# Mutating a minibinder against a Sulfobacillus MaoC dehydratase

The target is the N-terminal half of MaoC dehydratase from Sulfobacillus. The site combines an exposed strand with neighboring helices and loops that carry several hydrophobic side chains.

Target sequence: MEWTEDLIGRCSSPKMYHIDRDTLKQFSRSLELTYPPYFDPEAARSEGYRDIIAPPTFAFTLTAGDIPGLELPDAGIIHGEQQFEYALPLTAGDEVHVVACIDNLKKRGLTVFLTLKTIAHNSQNEMVFVSRSLFIITLDKESAL

Starting minibinder, 63 residues: MEAIIILKRPGKPEKEVRIYFDDDDYSSSFSDLLKKLRKYEDELYEPVKDGGTLTVRVRRSRR

Folding the sequences together gives this model.
């Protein structure tokens, strides 16, 4: 593939997820979290949530589909930065669709700085979160041709 | 590693928390970084309950 700025703005097809309690509890347990709204629906409701909530980094598990024309190499990738921005809580019972887009791409010699933006919307088409990943990709000479 | 948590509530000053970690595990997924943030777990969603935003940024520090 060619690493050009023409790829900026390309997006995946939407991918749908149903967020269920057991998945959220398992994720929160694996992180040794203890805040009751991650586990107990009544505790979550007492804090004003509809149901148990996902910890902010649960968004890592909501991967998007493939972006046309983007093929990430198997090696030479550093995940340099991850950002999450939430406008709504992600809660059990939500249905969300996620779309990933190439937000930025800059090539400097054999190094590519790639930013992917993933946007999640709920079933009412309200934005839940935006996630940004910065990848630093080192190309070998053959791949860069 | 540096984590920056930004809590923005409508009509209130923005709150920023910075967290620095001694080690940096480049072989782990960013999901393993959540364990380093768990002592802030009850603060994370507070602003979104009131129509604000939560931003969490995790950056690998240079070596």
């Amino acid at each position: 593939m060619e690493w050009t700025e023409d790829l900026i703005g390309r997006c995946s097809s939407p991918k749908m997820y149903h967020i269920d309690r057991d998945t959220l509890k398992q994720f929160s347990r694996s992180l040794e979290l203890t805040y009751p709204p991650y586990f107990d629906p009544e505790a979550a409701r007492s804090e004003g949530y509809r149901d148990i909530i996902a910890p902010p980094t649960f968004a890592f598990t909501l991967t998007a589909g493939d972006i046309p024309g983007l093929e990430l190499p198997d090696a030479g990738i550093i995940h340099g930065e991850q950002q999450f921005e939430y406008a709504l809580p992600l809660t059990a019972g939500d249905e969300v669709h996620v779309v990933a887009c190439i937000d930025n791409l800059k090539k400097r010699g054999l190094t590519v700085f790639l930013t992917l933006k993933t946007i999640a919307h709920n079933s009412q088409n309200e934005m839940v979160f935006v996630s940004r990943s910065l990848f630093i990709i080192t190309l070998d000479k053959e791949s860069a041709l | 590693m540096e984590a920056i948590i930004i809590l923005k509530r409508p009509g209130k000053p923005e709150k920023e928390v910075r967290i620095y970690f001694d080690d940096d595990d480049y072989s782990s997924s960013f999901s393993d970084l959540l364990k380093k943030l768990r002592k802030y777990e009850d603060e994370l969603y507070e602003p979104v309950k009131d129509g604000g935003t939560l931003t969490v940024r995790v950056r690998r520090s240079r070596r």

The binder's second helix lies across target L31, P56 and T57, and its third strand pairs with the target strand running from I78 to Y86. All structures and binding effects here come from computation, not from experiment. Each round mutates the working design, meaning the best variant so far.

## Round 1: L to R at position 44

This mutation is predicted to be harmful. Binder L44 rests against target P56, and the arginine variant has no reliable bound structure. A charge probably fits poorly on this nonpolar spot, and leucine stays.

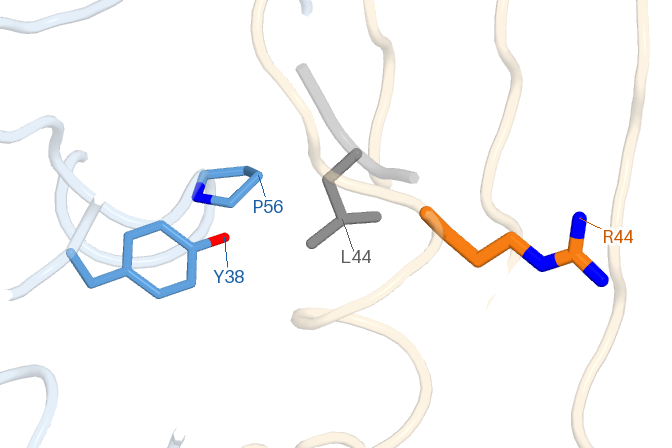
L to R at position 44 beside target Y38 and P56, with the old side chain gray, the new one orange and target residues blue. The close-ups each come from a single predicted structure, whose polar contacts are dashed; the text follows the consensus of the predictions, so the two can differ.

## Round 2: S to F at position 31, Y to Q at position 45

Predicted binding hardly changes, so neither mutation is kept. Binder F31 reaches target F27, S30 and L31, where serine made little contact. Binder Q45 meets target Y35 but gives up tyrosine's broad packing, so gain and loss may cancel.

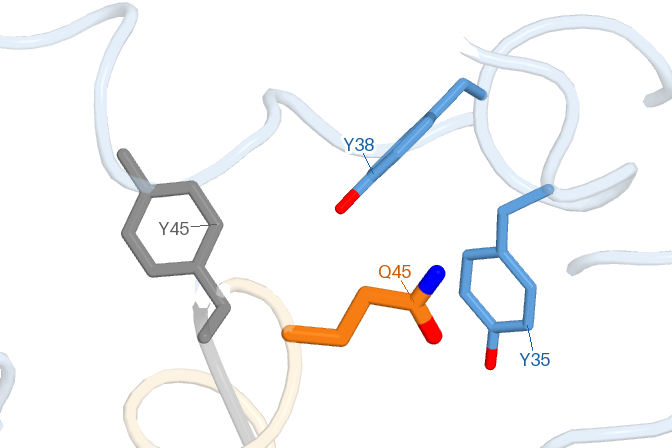
Y to Q at position 45 near target Y35 and Y38, with the old binder overlaid on the new pose.

## Round 3: V to I at position 56, V to F at position 58

This variant is predicted to bind better and becomes the working design. The valines made backbone hydrogen bonds to target F84 and Q82, whereas their replacements sit loosely beside Q82 and G80. That suggests the strand slides by two residues, though such light contacts do not explain the gain.

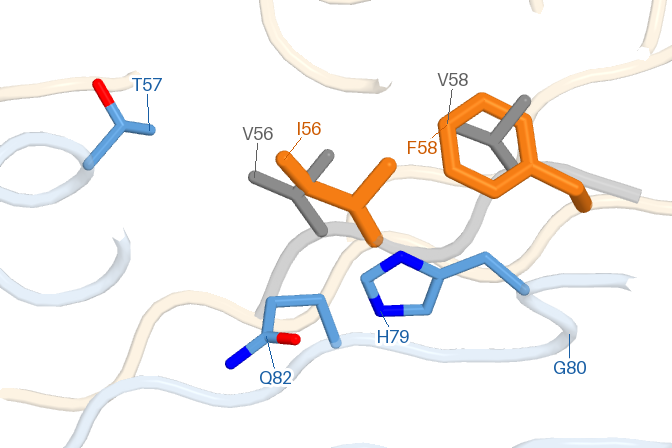
V to I at position 56 and V to F at position 58 near target T57, H79, G80 and Q82, with the old binder overlaid.

## Round 4: P to I at position 47

Isoleucine is predicted to boost binding and is carried forward. It leans on target Y86, where proline had no lasting contact. Removing a proline may also steady the helix.

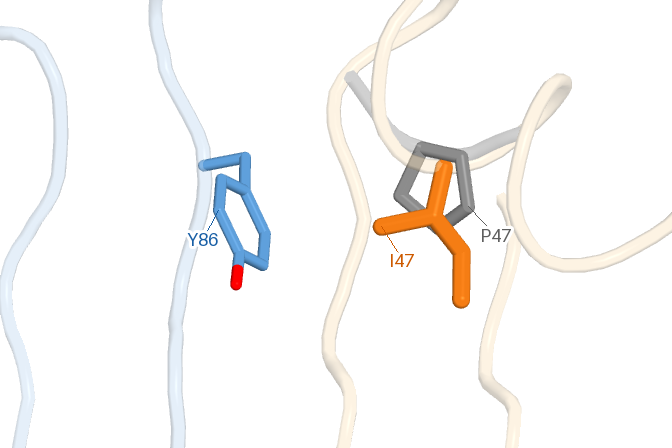
P to I at position 47 beside target Y86.

## Round 5: K to E at position 35, R to S at position 38

The pair is predicted to be harmless, but offers no gain and is dropped. Both salt bridges to target E32 disappear. New hydrogen bonds may compensate, from binder S38 to the target L31 backbone and from binder E41 to target Y38.

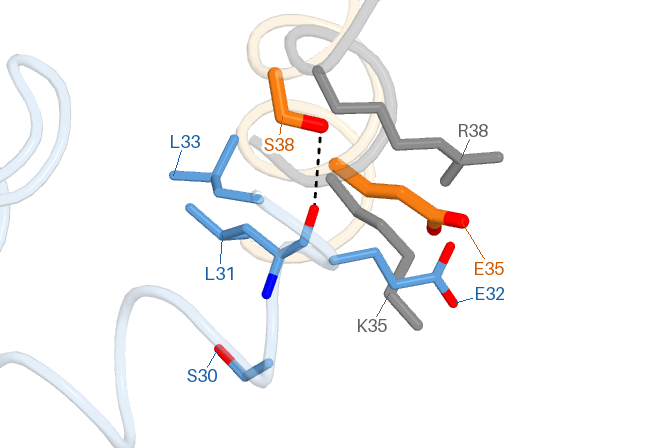
K to E at position 35 and R to S at position 38 near target S30 through L33.

## Round 6: R to E at position 38, K to M at position 49

These mutations are predicted to diminish binding sharply, leaving no trustworthy pose, and are discarded. Binder R38 formed a salt bridge with target E32, while binder K49 only grazed target Y49. Repulsion between the glutamates is plausible, but neither mutation is tested alone.

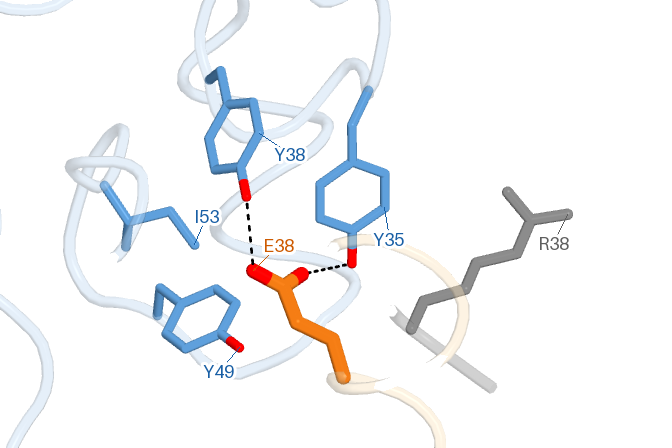
R to E at position 38 with target Y35, Y38, Y49 and I53, the old binder overlaid on the new pose.

## Round 7: I to V at position 47, L to Y at position 54

The variant is predicted to bind far worse, so the working design stands. Valine loses the contact with target Y86. Binder Y54 keeps its backbone bond and adds packing against target P56, F84 and Y86, but binder E41 loses hydrogen bonds to target T34 and Y35. The larger ring may displace the helix.

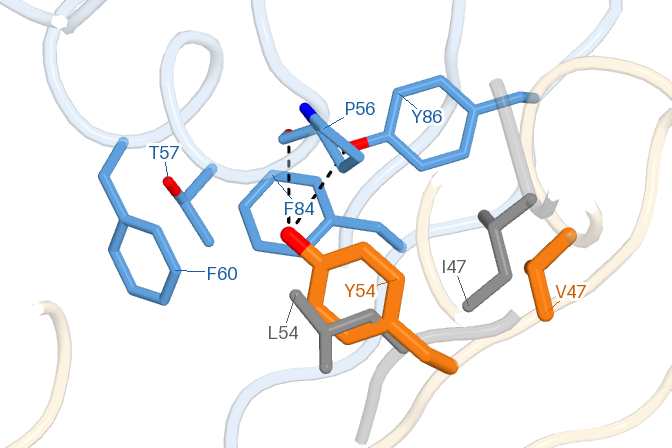
L to Y at position 54 and I to V at position 47 near target P56, F84 and Y86.

## Round 8: F to W at position 30

Tryptophan is predicted to be neutral. It keeps phenylalanine's contact with target F60 and extends to H79 and Q82 without evident benefit, so phenylalanine stays.

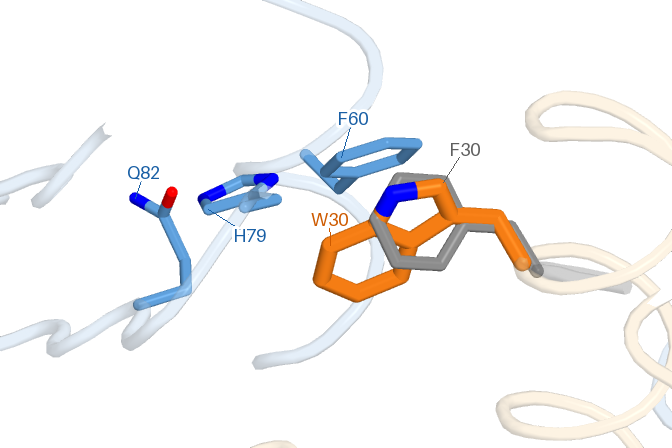
F to W at position 30 beside target F60, H79 and Q82.

## Round 9: G to E at position 52, F to R at position 58

Together these are predicted to be very harmful, and both are dropped. Binder G52 and F58 held opposite ends of the strand pairing, through backbone bonds to target Y86 and G80. The variant cannot be placed reliably, perhaps because the loop needs glycine's flexibility or arginine poorly replaces the ring against target H79.

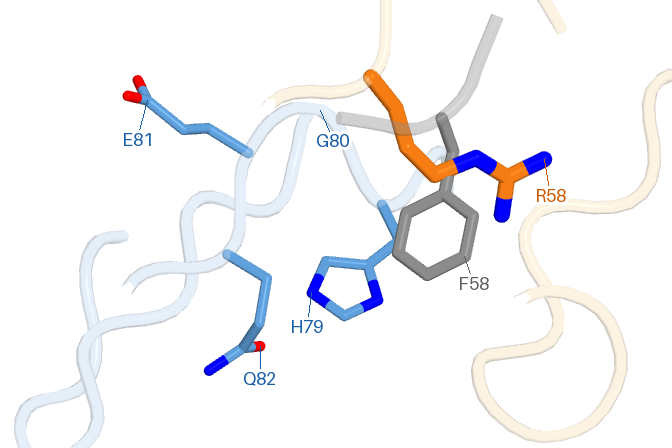
F to R at position 58 near target H79 through Q82.

## Round 10: L to F at position 34, Y to R at position 45

This pair is predicted to be helpful, and both join the working design. Binder F34 touches target L31, T57 and F60 as leucine did, possibly filling the space better. Binder R45 retains only target Y35 among tyrosine's partners, while binder Y26 gains a backbone contact at target H79. Neither mutation can take sole credit.

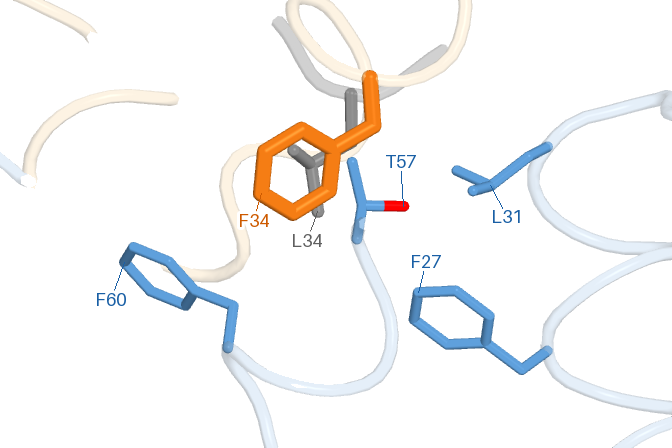
L to F at position 34 among target F27, L31, T57 and F60.

## Round 11: R to W at position 57

Binding is predicted to stay level. Tryptophan trades the salt bridge with target E81 for a hydrogen bond and still lies against it, so the charge seems dispensable. Arginine remains.

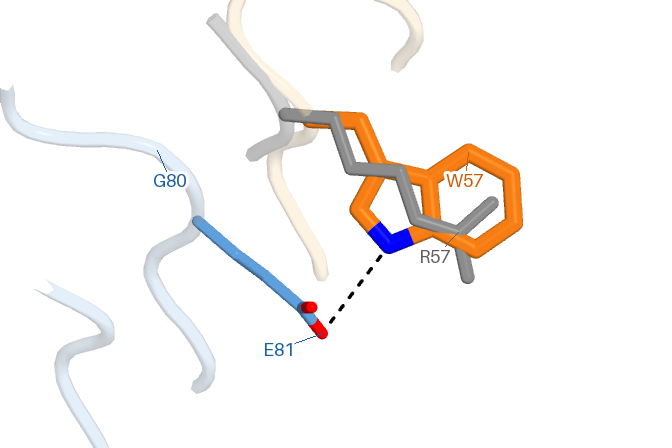
R to W at position 57 beside target G80 and E81.

## Round 12: T to R at position 55, I to R at position 56

The two arginines are predicted to diminish binding greatly and are not kept. Binder R55 gains a salt bridge to target E81, and binder R56 adds hydrogen bonds to target H79 and Q82. However, binder F30 leaves target F60, suggesting that the added charge disturbs nonpolar packing.

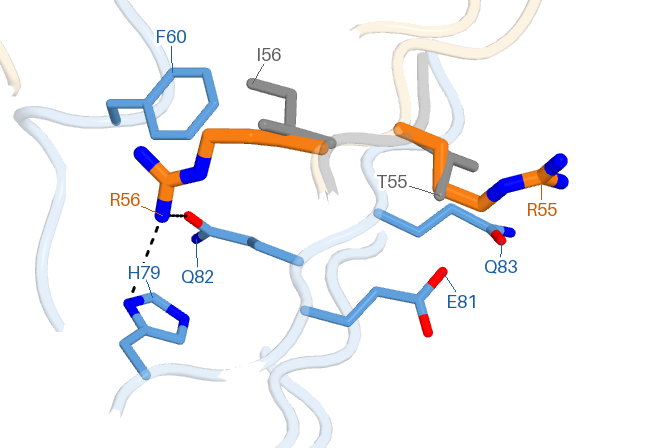
T to R at position 55 and I to R at position 56 near target F60, H79, E81 and Q82.

## Round 13: T to I at position 53

The mutation is predicted to be harmless. Isoleucine keeps the contact with target Q83 and adds E85, but these polar neighbors probably offer a hydrophobic group little. Threonine stays.

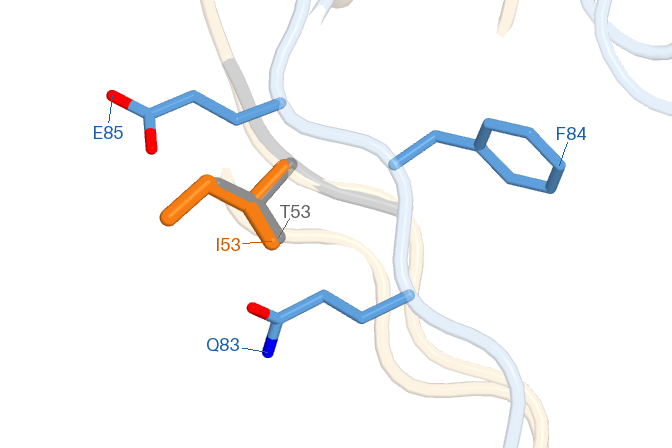
T to I at position 53 beside target Q83, F84 and E85.

## Round 14: V to Y at position 48, L to H at position 54

Much worse binding is predicted, and the pair is set aside. Binder Y48 keeps valine's contacts with target P56, Y86 and P89, and both new rings add hydrogen bonds. Yet binder G52 loses its backbone bond to target Y86, so the bulk may pry open the strand pairing.

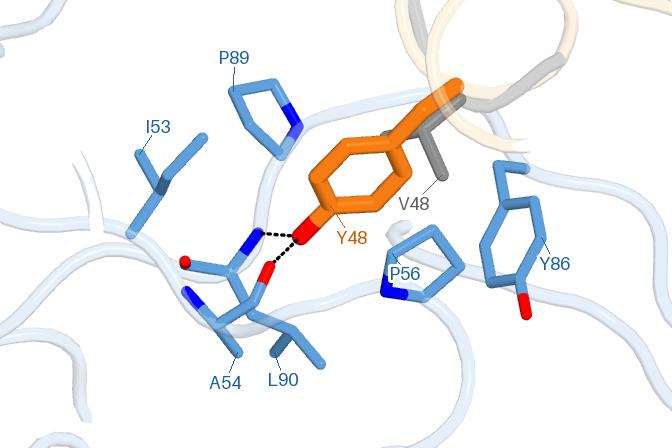
V to Y at position 48 near target A54, P56, Y86, P89 and L90.

## Round 15: F to H at position 34, R to I at position 57

This combination is predicted to be harmful and is dropped. Histidine meets the same target L31, T57 and F60 with a more polar ring, while isoleucine loses the salt bridge to target E81. Since round 11 tolerates losing that bridge, histidine is the likelier cause.

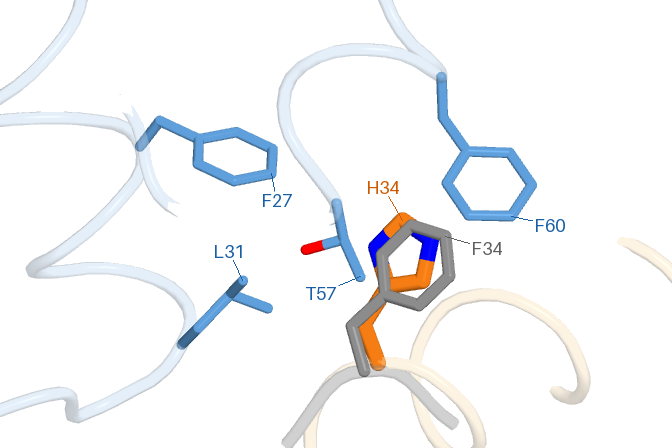
F to H at position 34 among target F27, L31, T57 and F60.

## Round 16: T to I at position 53, F to L at position 58

The variant is predicted to bind about equally well, leaving the working design unchanged. Binder I53 again reaches target E85. Leucine preserves the packing against target H79 and the backbone bond to G80, so a ring appears optional.

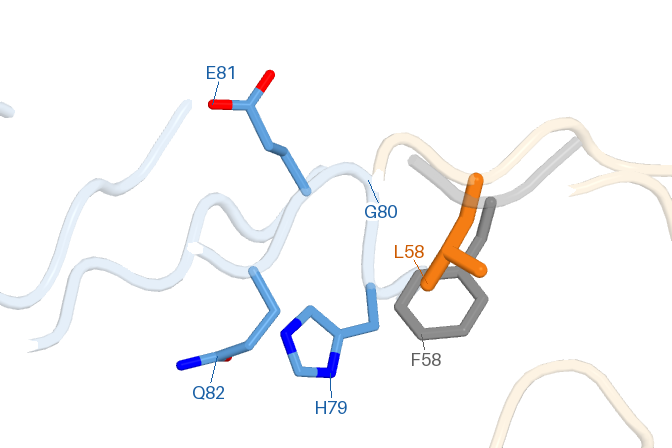
F to L at position 58 near target H79 through Q82.

## Round 17: E to F at position 41, R to F at position 45

These phenylalanines are predicted to diminish binding, and neither is kept. Binder F41 adds contact with target P56 but loses glutamate's hydrogen bond to target Y38. Position 45 moves from target Y35 to Y49 and I53. The new packing may not repay the lost polar interaction.

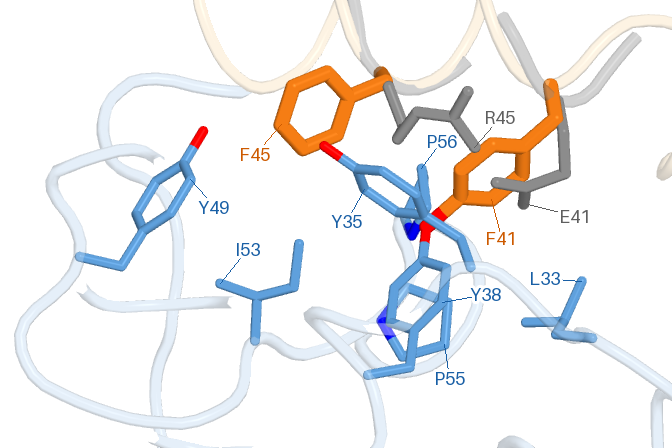
E to F at position 41 and R to F at position 45 near target Y35, Y38, Y49, I53 and P56.

## Round 18: R to K at position 57

No real change in binding is predicted. Lysine stays against target E81 without the salt bridge, again suggesting a tolerant position. Arginine is retained.

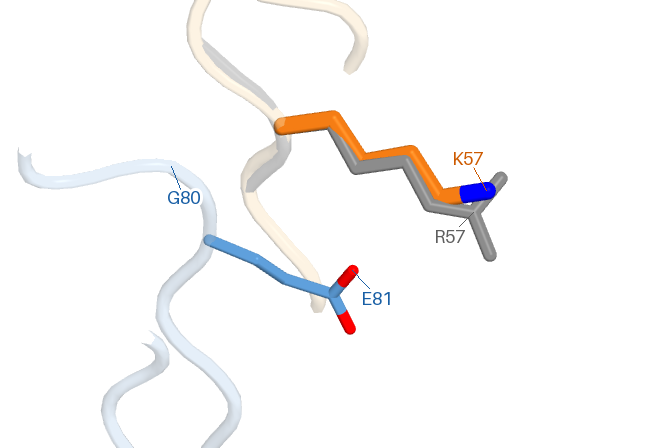
R to K at position 57 beside target G80 and E81.

## Round 19: K to Y at position 35, F to Y at position 58

This variant is predicted to bind worse and is not adopted. Binder Y35 replaces the salt bridge to target E32 with a hydrogen bond, and binder Y58 keeps phenylalanine's contacts. Binder Y26 and F30 lose hold of target H79 and F60, respectively, which may explain the decline.

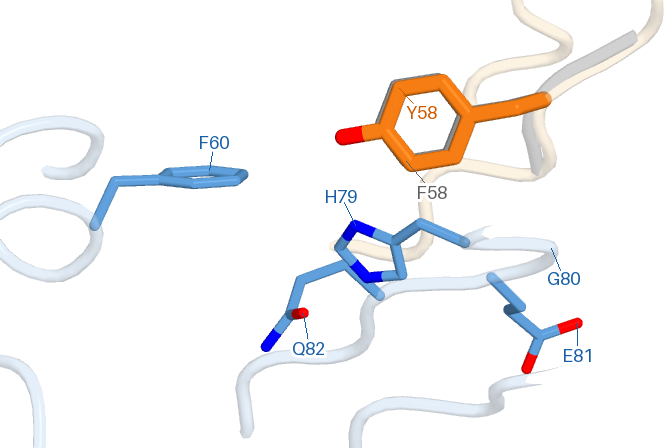
F to Y at position 58 near target F60 and H79 through Q82.

## The final design

The best overall is the round 10 design, carrying F34, R45, I47, I56 and F58. It is predicted to bind far better than the start, with a confidently modelled interface.

Final sequence: MEAIIILKRPGKPEKEVRIYFDDDDYSSSFSDLFKKLRKYEDELREIVKDGGTLTIRFRRSRR

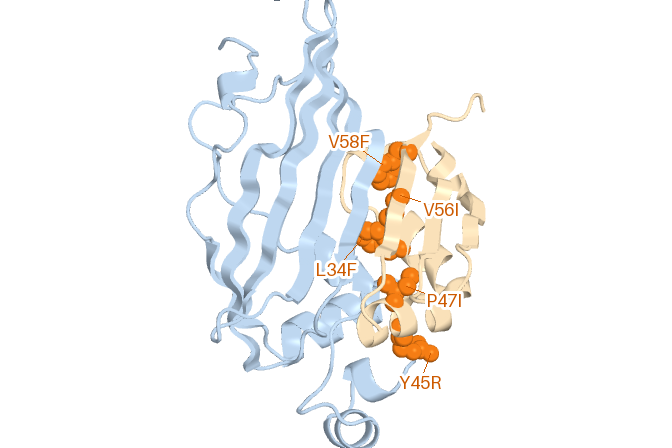
The final complex, with the target pale blue, the binder pale orange and side chains that differ from the start as orange spheres.

## What this target wants

The predictions favor backbone pairing from binder positions 52, 54, 56 and 58 to target Y86, F84, Q82 and G80. That goes with glycine at 52, aliphatic side chains at 54 and 56, and phenylalanine or leucine at 58.

Alongside the strand, they favor hydrophobic packing: aromatics at binder 30 and 34 against target F60, leucine at 44 and valine at 48 against target P56, and isoleucine at 47 against target Y86. Binder E41 supplies a hydrogen bond to target Y38. Binder positions 53 and 57 are tolerant, and the salt bridges to target E32 and E81 appear replaceable.

The predictions disfavor arginine at binder 44. Paired mutations also caution against larger rings at 48 and 54, arginine at 56 or 58, glutamate at 38 or 52, and histidine at 34. Extra contacts do not appear to pay when existing pairing or packing is disturbed.